The target is a PilZ domain-containing protein. The site of interest is a surface of beta strands, edged by loops and the start of a helix, where hydrophobic side chains lie among charged ones.

Here is the target sequence: MIQDTRRAPRRQPTDLVPVTDMLSEAQIGRLGNVSETGMLLLASVPLHDDALYQLRFALPERAGRATEIDVGVHLLWSEAAHAPGQAWAGFRFLTMSEPHRQRLRAWIAEEHLV

Our binder is an antibody Fv, and it starts as: VH: QVQLQESGPGLVKPSETLSLTCTVSGFSINDYLVHWVRQAPGKGLEWLGVILDEGYRLYNTPFTSRLTISVDTSKNQFSLKLSSVTAADTAVYYCARLDIVEFDHWGQGTLVTVSS VL: EIVLTQSPDFQSVTPKEKVTITCRASQSIRKLLHWYQQKPDQSPKLLIKHASELVSGIPSRFSGSGSGTDFTLTINSLEAEDAATYYCQQAVPFIVTFGQGTKLEIK

This is the structural model for those sequences.
Amino acid sequence: MIQDTRRAPRRQPTDLVPVTDMLSEAQIGRLGNVSETGMLLLASVPLHDDALYQLRFALPERAGRATEIDVGVHLLWSEAAHAPGQAWAGFRFLTMSEPHRQRLRAWIAEEHLV
Amino acid sequence: QVQLQESGPGLVKPSETLSLTCTVSGFSINDYLVHWVRQAPGKGLEWLGVILDEGYRLYNTPFTSRLTISVDTSKNQFSLKLSSVTAADTAVYYCARLDIVEFDHWGQGTLVTVSS
Amino acid sequence: EIVLTQSPDFQSVTPKEKVTITCRASQSIRKLLHWYQQKPDQSPKLLIKHASELVSGIPSRFSGSGSGTDFTLTINSLEAEDAATYYCQQAVPFIVTFGQGTKLEIK
């Protein structure tokens, strides 16, 4: 598998977007930037190196509606953040349904309109 | 249209290696995981394992020493090898597509009989 | 290492009856439990996902309920074609387990 994060545009939400572990139902952090192939998380709980997770987050949309995205992910790296107890974590996506991928792709594309 | 199809020899001798291929179409193998599941005659479904990428595999514990799952992304093919087979490995072997947490598509299955 | 235990193993049922099958998980899996139907010599077919979501194309006589560790598949007014073996399944995170199966026979 070859992954080049420079090939995929990214978008960072302007508001807080909580990220939830689908099994534990716990919020594990908030969404940093995201592309169609991976995401950055500001984690508020300890994460395990090289671990697998199934995560849920809601893309913020106008009119007060939000689109939930479910994704299977692989933790690639983490490093301590500015605040104690927080860490930046980079994930690659392993699974995402086509409708969720299309919604994510469209949401990212809104940021890159010229 | 999503399709998965298992193929391989239907008869394998004891102590040899069972080798199967799952060919997929109608979806990107970068978007979904394809798992291997088997079912001995008259028995329930038994998960074997999955490949996440070329360097990362998850196997059901009883099979960790005998099972190898691989992928050829250029051919949209998954391979399963199970070494040192016995009669207990006689089963219908399936590949199935996982959509996050559920299997939404299954292959037709291929019967492999282990017999001398 | 989540174990799924189904009940009953076998059930002989009369057409038009309401049929209930249960699945118990060894630890909470919230609503991440899925149900499959398998007829003889066929591949499993997904019926219910996420405990209660009926899959498109599945008859409305099938329904699912439960959360946490206790889950139920219900067939409201059984049809002859519903004679099959039913399995529950979970896959979080990516480690898959199936229940042992429940075989329904018409009689």

Every structure and every change in binding that follows comes from a computer model's assessment of predicted interfaces, and none is measured. Numbering runs sequentially along each chain. Binder residues carry the label VH or VL, and unlabelled residues belong to the target.

At the outset, VH I100 and VL F94 rest on the strands, CDR-H1 follows the stretch from T95 to R101, and CDR-H2 meets D50, L52 and R92. The light chain also covers the loop from M22 to E25.

## Trial 1: VL V92→F

We begin in CDR-L3 with VL V92→F, which is predicted to weaken binding greatly. The valine sits against L23 in a target loop. With phenylalanine, the model cannot place the binder with confidence, perhaps because the ring needs more room than this spot offers. We keep the starting design.

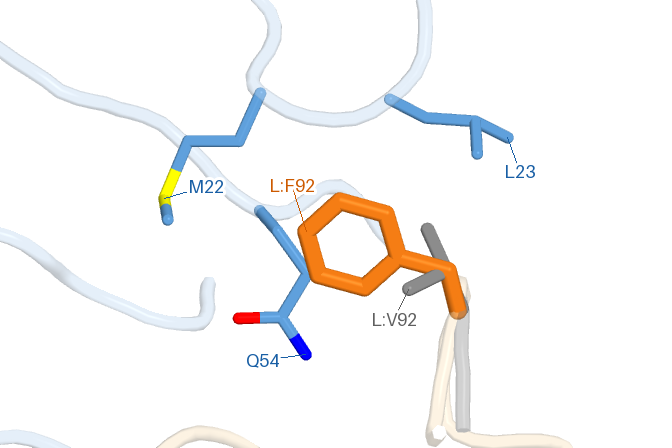
VL V92→F, with the old side chain in gray, the new one in orange, and target residues M22, L23 and Q54 in blue. Only one of the repeated predictions is pictured each time, with dashes for its possible hydrogen bonds; the text goes by what most predictions agree on, which may be fewer bonds.

## Trial 2: VH D31→Y

In CDR-H1, VH D31→Y is predicted to strengthen binding. The aspartate forms a salt bridge with R101, but it also lies near the negative charge of E98. Tyrosine keeps the packing against R101 and the backbone hydrogen bond with M96, and adds a hydrogen bond to the backbone of E36. That bond and the relief of repulsion plausibly outweigh the lost salt bridge. We carry the tyrosine forward.

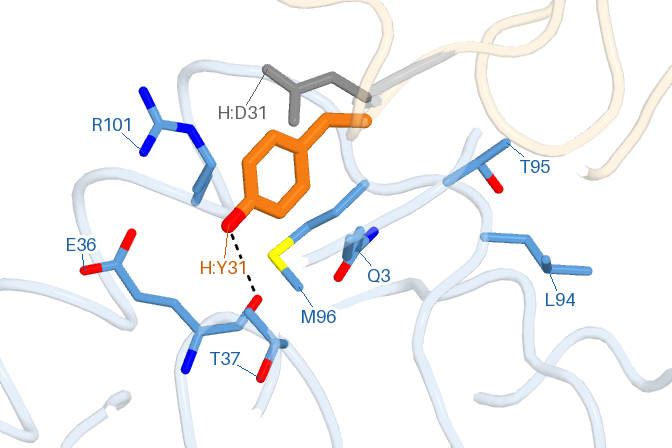
VH D31→Y, among target residues including E36, M96 and R101.

## Trial 3: VH L98→K

With VH L98→K in CDR-H3, predicted affinity is far lower. The leucine only grazes T95, yet the lysine variant has no reliable modelled position. So light a contact does not explain the loss, although the leucine may help support its own loop. It stays.

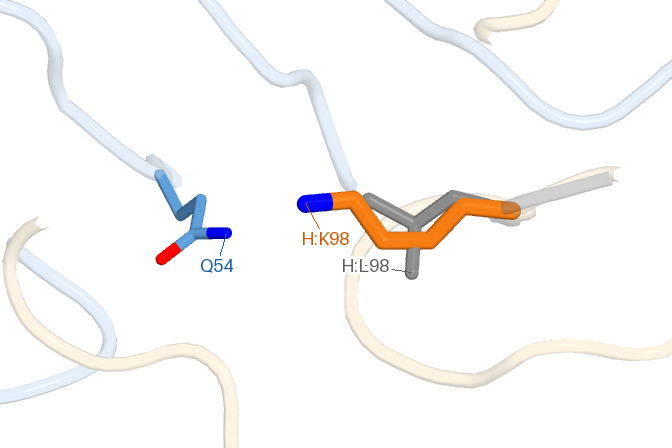
VH L98→K near target Q54, with the variant laid onto the earlier design's pose.

## Trial 4: VL A91→T

Back in CDR-L3, VL A91→T is a much poorer predicted binder than the best design so far. The alanine hydrogen-bonds to Q54 through its backbone. Threonine could in principle do the same, but no convincing complex emerges, so its branched side chain may crowd the loop. We retain alanine.

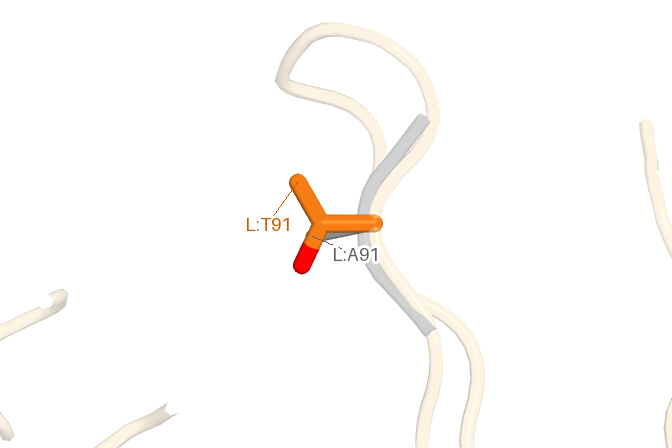
VL A91→T, with no target residue close enough to be drawn.

## Trial 5: VH I100→K

Next comes VH I100→K in CDR-H3, and predicted binding is much weaker. Isoleucine nestles among M22, Q54, D70, V71 and T95, and its backbone bonds to Q54. You might expect lysine to pair with D70, but the binder's placement becomes uncertain. Burying a charge in this partly hydrophobic hollow is probably too costly, and the lysine is dropped.

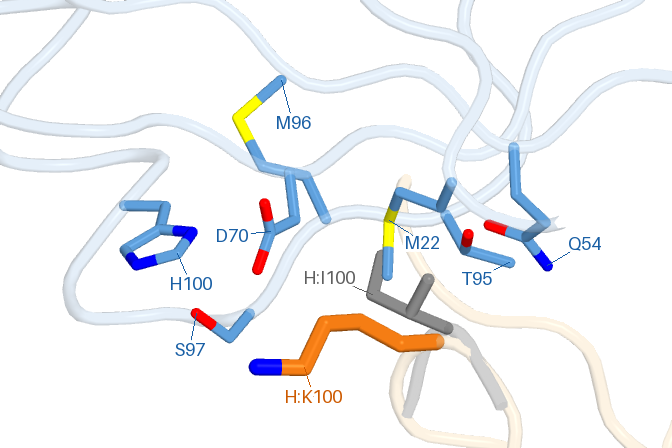
VH I100→K, with target residues including M22, Q54, D70 and T95.

## Trial 6: VH Y31→M

VH Y31→M is predicted to weaken binding. Methionine lies against F93, M96 and R101, and its backbone bonds to both T95 and M96. It lacks the hydroxyl, however, and the hydrogen bond to the E36 backbone goes. Extra hydrophobic contact seems not to replace a polar group here, so tyrosine remains.

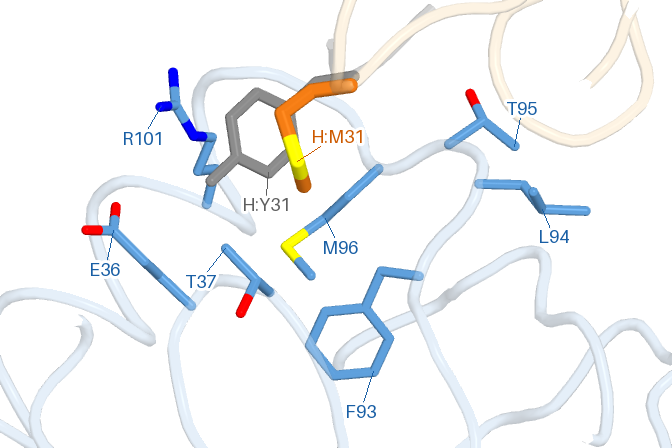
VH Y31→M, with target residues including E36, F93, M96 and R101.

## Trial 7: VH Y32→D

One position along, VH Y32→D gives a far lower predicted affinity. This tyrosine leans on S97 and hydrogen-bonds to the backbone of E98. With aspartate, the model finds no dependable arrangement. The shorter side chain probably cannot make those contacts, and it would bring a negative charge toward E98. We set it aside.

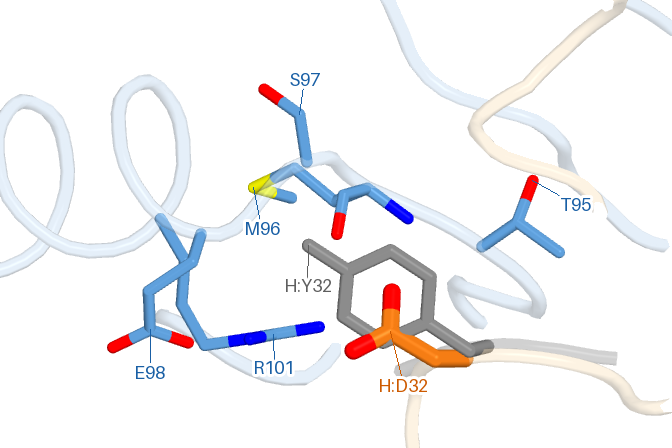
VH Y32→D, beside target residues T95 to E98 and R101.

## Trial 8: VH Y56→I

Turning to CDR-H2, we find that VH Y56→I is a much poorer predicted binder. Tyrosine hydrogen-bonds to the backbone of D50 and touches L52 and H74, whereas isoleucine keeps only the H74 contact. This suggests that the position needs enough reach for L52 and a polar tip for D50. Isoleucine is not kept.

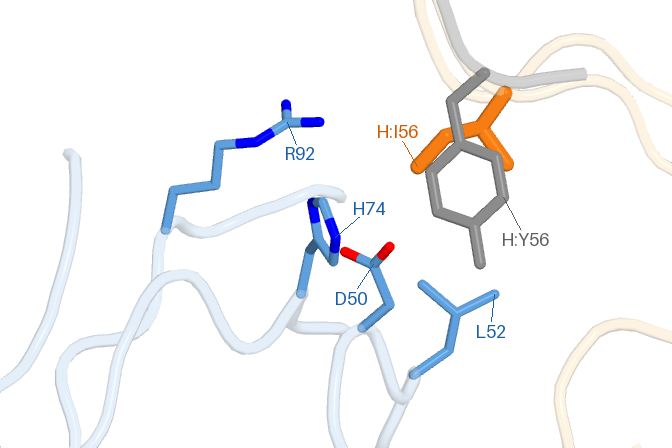
VH Y56→I, with target residues D50, L52, H74 and R92.

## Trial 9: VH N30→T

VH N30→T, in CDR-H1, is predicted to weaken binding sharply. Asparagine rests against Q3, near the target's amino terminus, and bonds to it through the backbone. Threonine loses both interactions and merely brushes L94. Branching so close to the backbone may alter the loop's shape. We stay with asparagine.

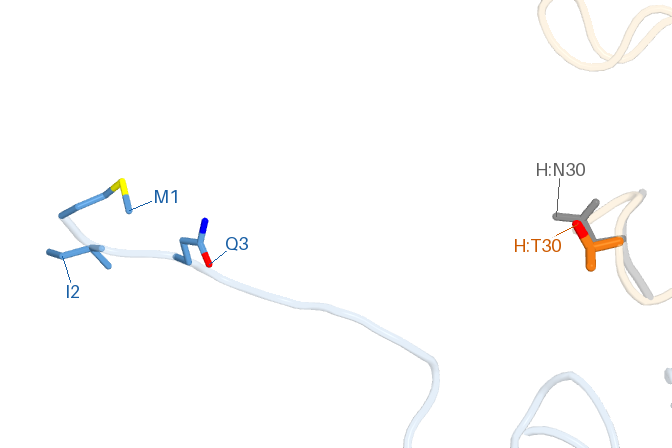
VH N30→T, near target residues M1, I2 and Q3.

## Trial 10: VH Y31→W

With VH Y31→W, predicted binding is weaker. Tryptophan spreads across E36, T37, F93, M96 and R101 and preserves the backbone bond with M96. Like methionine, though, it gives up the hydrogen bond to E36. Covering more surface is apparently not enough, and we again keep tyrosine.

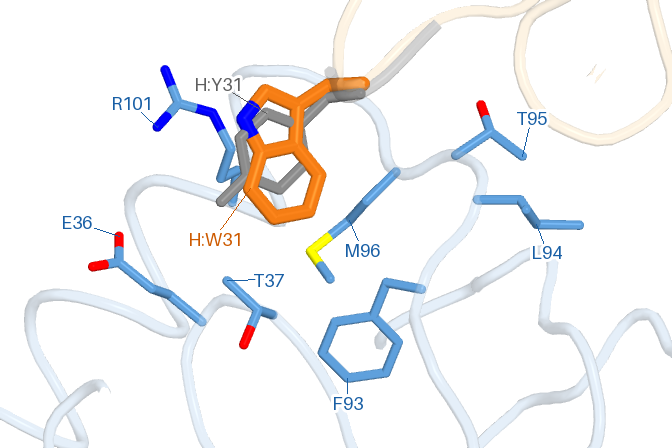
VH Y31→W, with target residues including E36, T37, F93, M96 and R101.

## Trial 11: VH E54→Y

The CDR-H2 substitution VH E54→Y leaves predicted affinity far lower. The glutamate has no consistent contact with the target at this stage, and the tyrosine variant cannot be positioned reliably. The contacts do not explain this result. Glutamate stays.

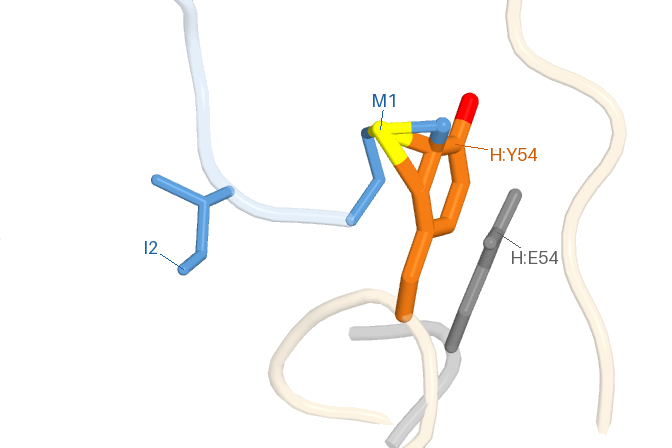
VH E54→Y, near target residues M1 and I2.

## Trial 12: VH L33→I

VH L33→I, in CDR-H1, is a far poorer predicted binder. Leucine presses against T95, while its isomer yields no trustworthy complex. The two have the same size and similar hydrophobicity, so the position of the branch is the likely cause. We keep leucine.

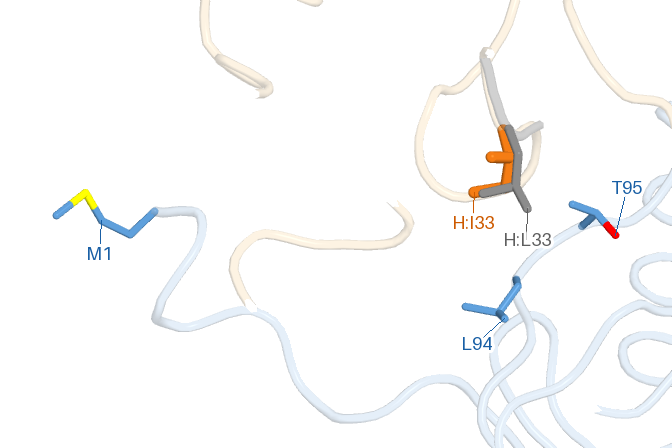
VH L33→I, with target residues M1, L94 and T95.

## Trial 13: VH D53→P

In CDR-H2, VH D53→P is predicted to weaken binding. The aspartate's salt bridge with R92 gives way to proline resting on L94. The neighbors adjust: VH E54 takes up a salt bridge with R92 and VH Y32 gains packing against E98, but VH Y56 loses touch with H74. The new contacts apparently fall short of the old ones, and aspartate is retained.

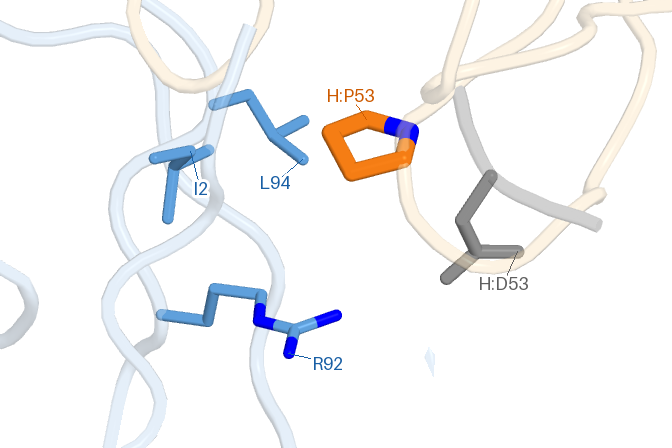
VH D53→P, with target residues I2, R92 and L94.

## Trial 14: VH I100→V

With VH I100→V, predicted affinity is higher. Valine is one carbon smaller, yet it still touches M22, Q54, D70, V71 and T95, and its backbone now bonds to T95 as well as Q54. Elsewhere, VH V101 gains contact with M22, and VH Y31 packs against E36. The smaller hydrophobic residue may let CDR-H3 settle more closely. This becomes the best design so far.

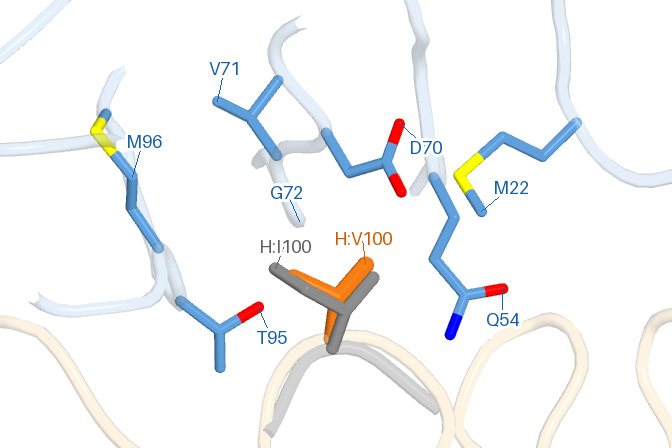
VH I100→V, among target residues including M22, Q54, D70, V71 and T95.

## Trial 15: VH Y56→K

VH Y56→K is a better predicted binder. Lysine exchanges the hydrogen bond to the D50 backbone for a salt bridge with its side chain, and still lies against L52. It gives up H74, but VH D53 now touches and hydrogen-bonds to that histidine, while VH Y31 gains a backbone bond to T95. Unlike isoleucine, lysine seems to supply both the reach and the polar tip. We carry it forward.

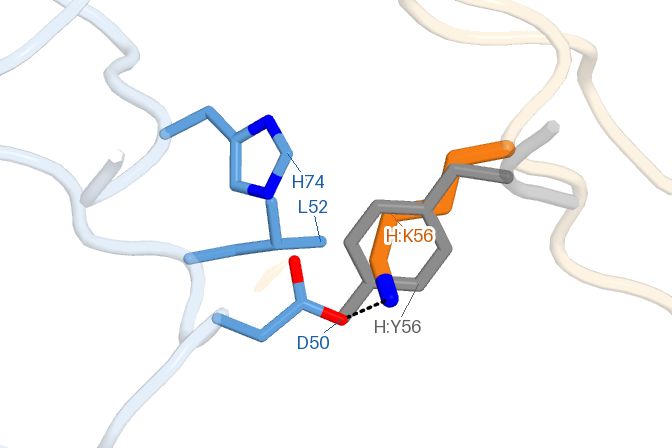
VH Y56→K, with target residues D50, L52 and H74.

## Trial 16: VL A91→S

After VL A91→S, predicted binding is essentially unchanged. Serine makes the same backbone hydrogen bond to Q54 as alanine. Since a hydroxyl is tolerated, threonine's difficulty probably lies in its extra methyl group. The best design so far keeps its alanine.

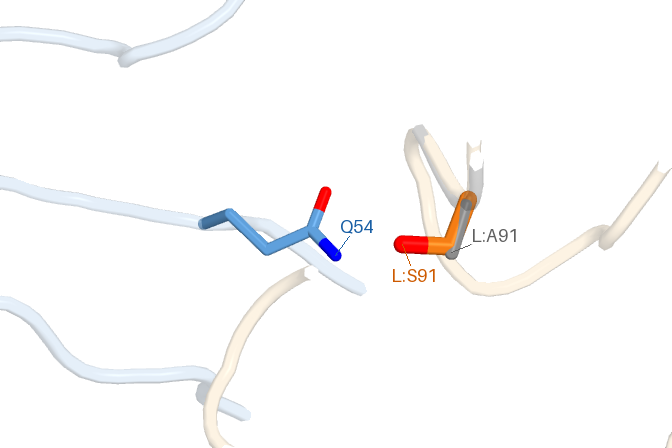
VL A91→S, beside target Q54.

## Trial 17: VH V100→Q

VH V100→Q is predicted to weaken binding severely. Valine fits the hollow lined by M22, V71 and T95, whereas glutamine leaves the model unsure where the binder sits. Taken with lysine, this suggests that a long polar side chain is unsuitable here, charged or not. Valine stays.

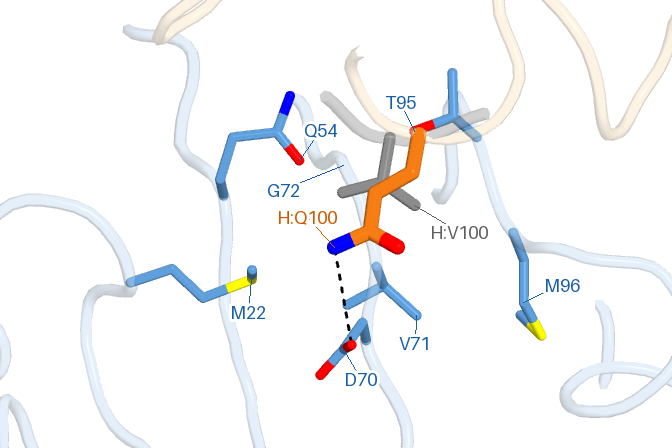
VH V100→Q, among target residues including M22, Q54, V71 and T95.

## Trial 18: VH Y31→N

With VH Y31→N, predicted affinity is about the same. Asparagine keeps the M96 backbone bond and the packing against R101, and adds a backbone bond to R101. The contacts with E36 and T95 disappear, as does the bond from VH V100 to T95. The E36 bond therefore seems dispensable when another neutral, polar residue offers a different one. We keep tyrosine.

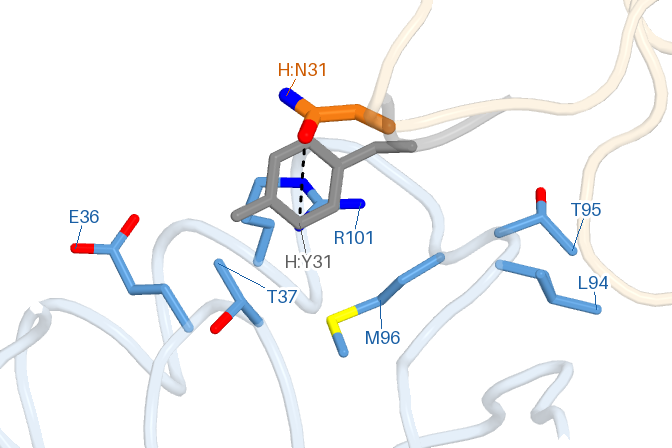
VH Y31→N, with target residues including E36, T95, M96 and R101.

## The resulting design

The best design overall comes from trial 15 and carries VH D31→Y/Y56→K/I100→V. Its predicted binding is far stronger than that of the starting design, and its interface is modelled with confidence.

Here is its sequence: VH: QVQLQESGPGLVKPSETLSLTCTVSGFSINYYLVHWVRQAPGKGLEWLGVILDEGKRLYNTPFTSRLTISVDTSKNQFSLKLSSVTAADTAVYYCARLDVVEFDHWGQGTLVTVSS VL: EIVLTQSPDFQSVTPKEKVTITCRASQSIRKLLHWYQQKPDQSPKLLIKHASELVSGIPSRFSGSGSGTDFTLTINSLEAEDAATYYCQQAVPFIVTFGQGTKLEIK

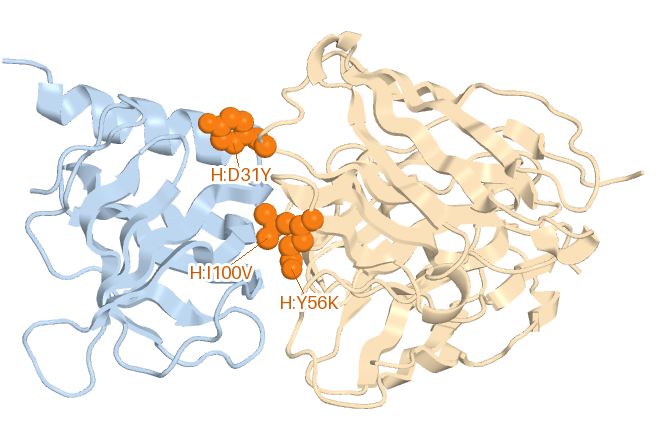
The whole final complex, with the target in pale blue, the binder in pale orange, and the side chains that differ from the start as orange spheres.

So what does this target want? At the center, the predictions favor a compact hydrophobic residue at VH 100, against M22, V71 and T95, with valine ahead of isoleucine. At VH 56 they favor a long side chain with a polar end, preferably lysine, that crosses L52 to reach D50. Nearby, aspartate at VH 53 serves R92 and H74. At VH 31, beside M96 and R101, neutral polar tyrosine or asparagine fares best, while aspartate, methionine and tryptophan each trail tyrosine.

Around these positions, the predictions favor keeping VH N30, VH Y32, VH L33, VH E54, VH L98 and VL V92, though each faces only one alternative here, along with a small alanine or serine at VL 91. VL F94 on the strands and VL R30, paired with E25, also form part of the modelled interface but remain untested. The predictions disfavor long polar side chains at VH 100, negative charge near E98, extra bulk at VL 91 or VL 92, and branching next to the backbone at VH 30, VH 33 or VH 56.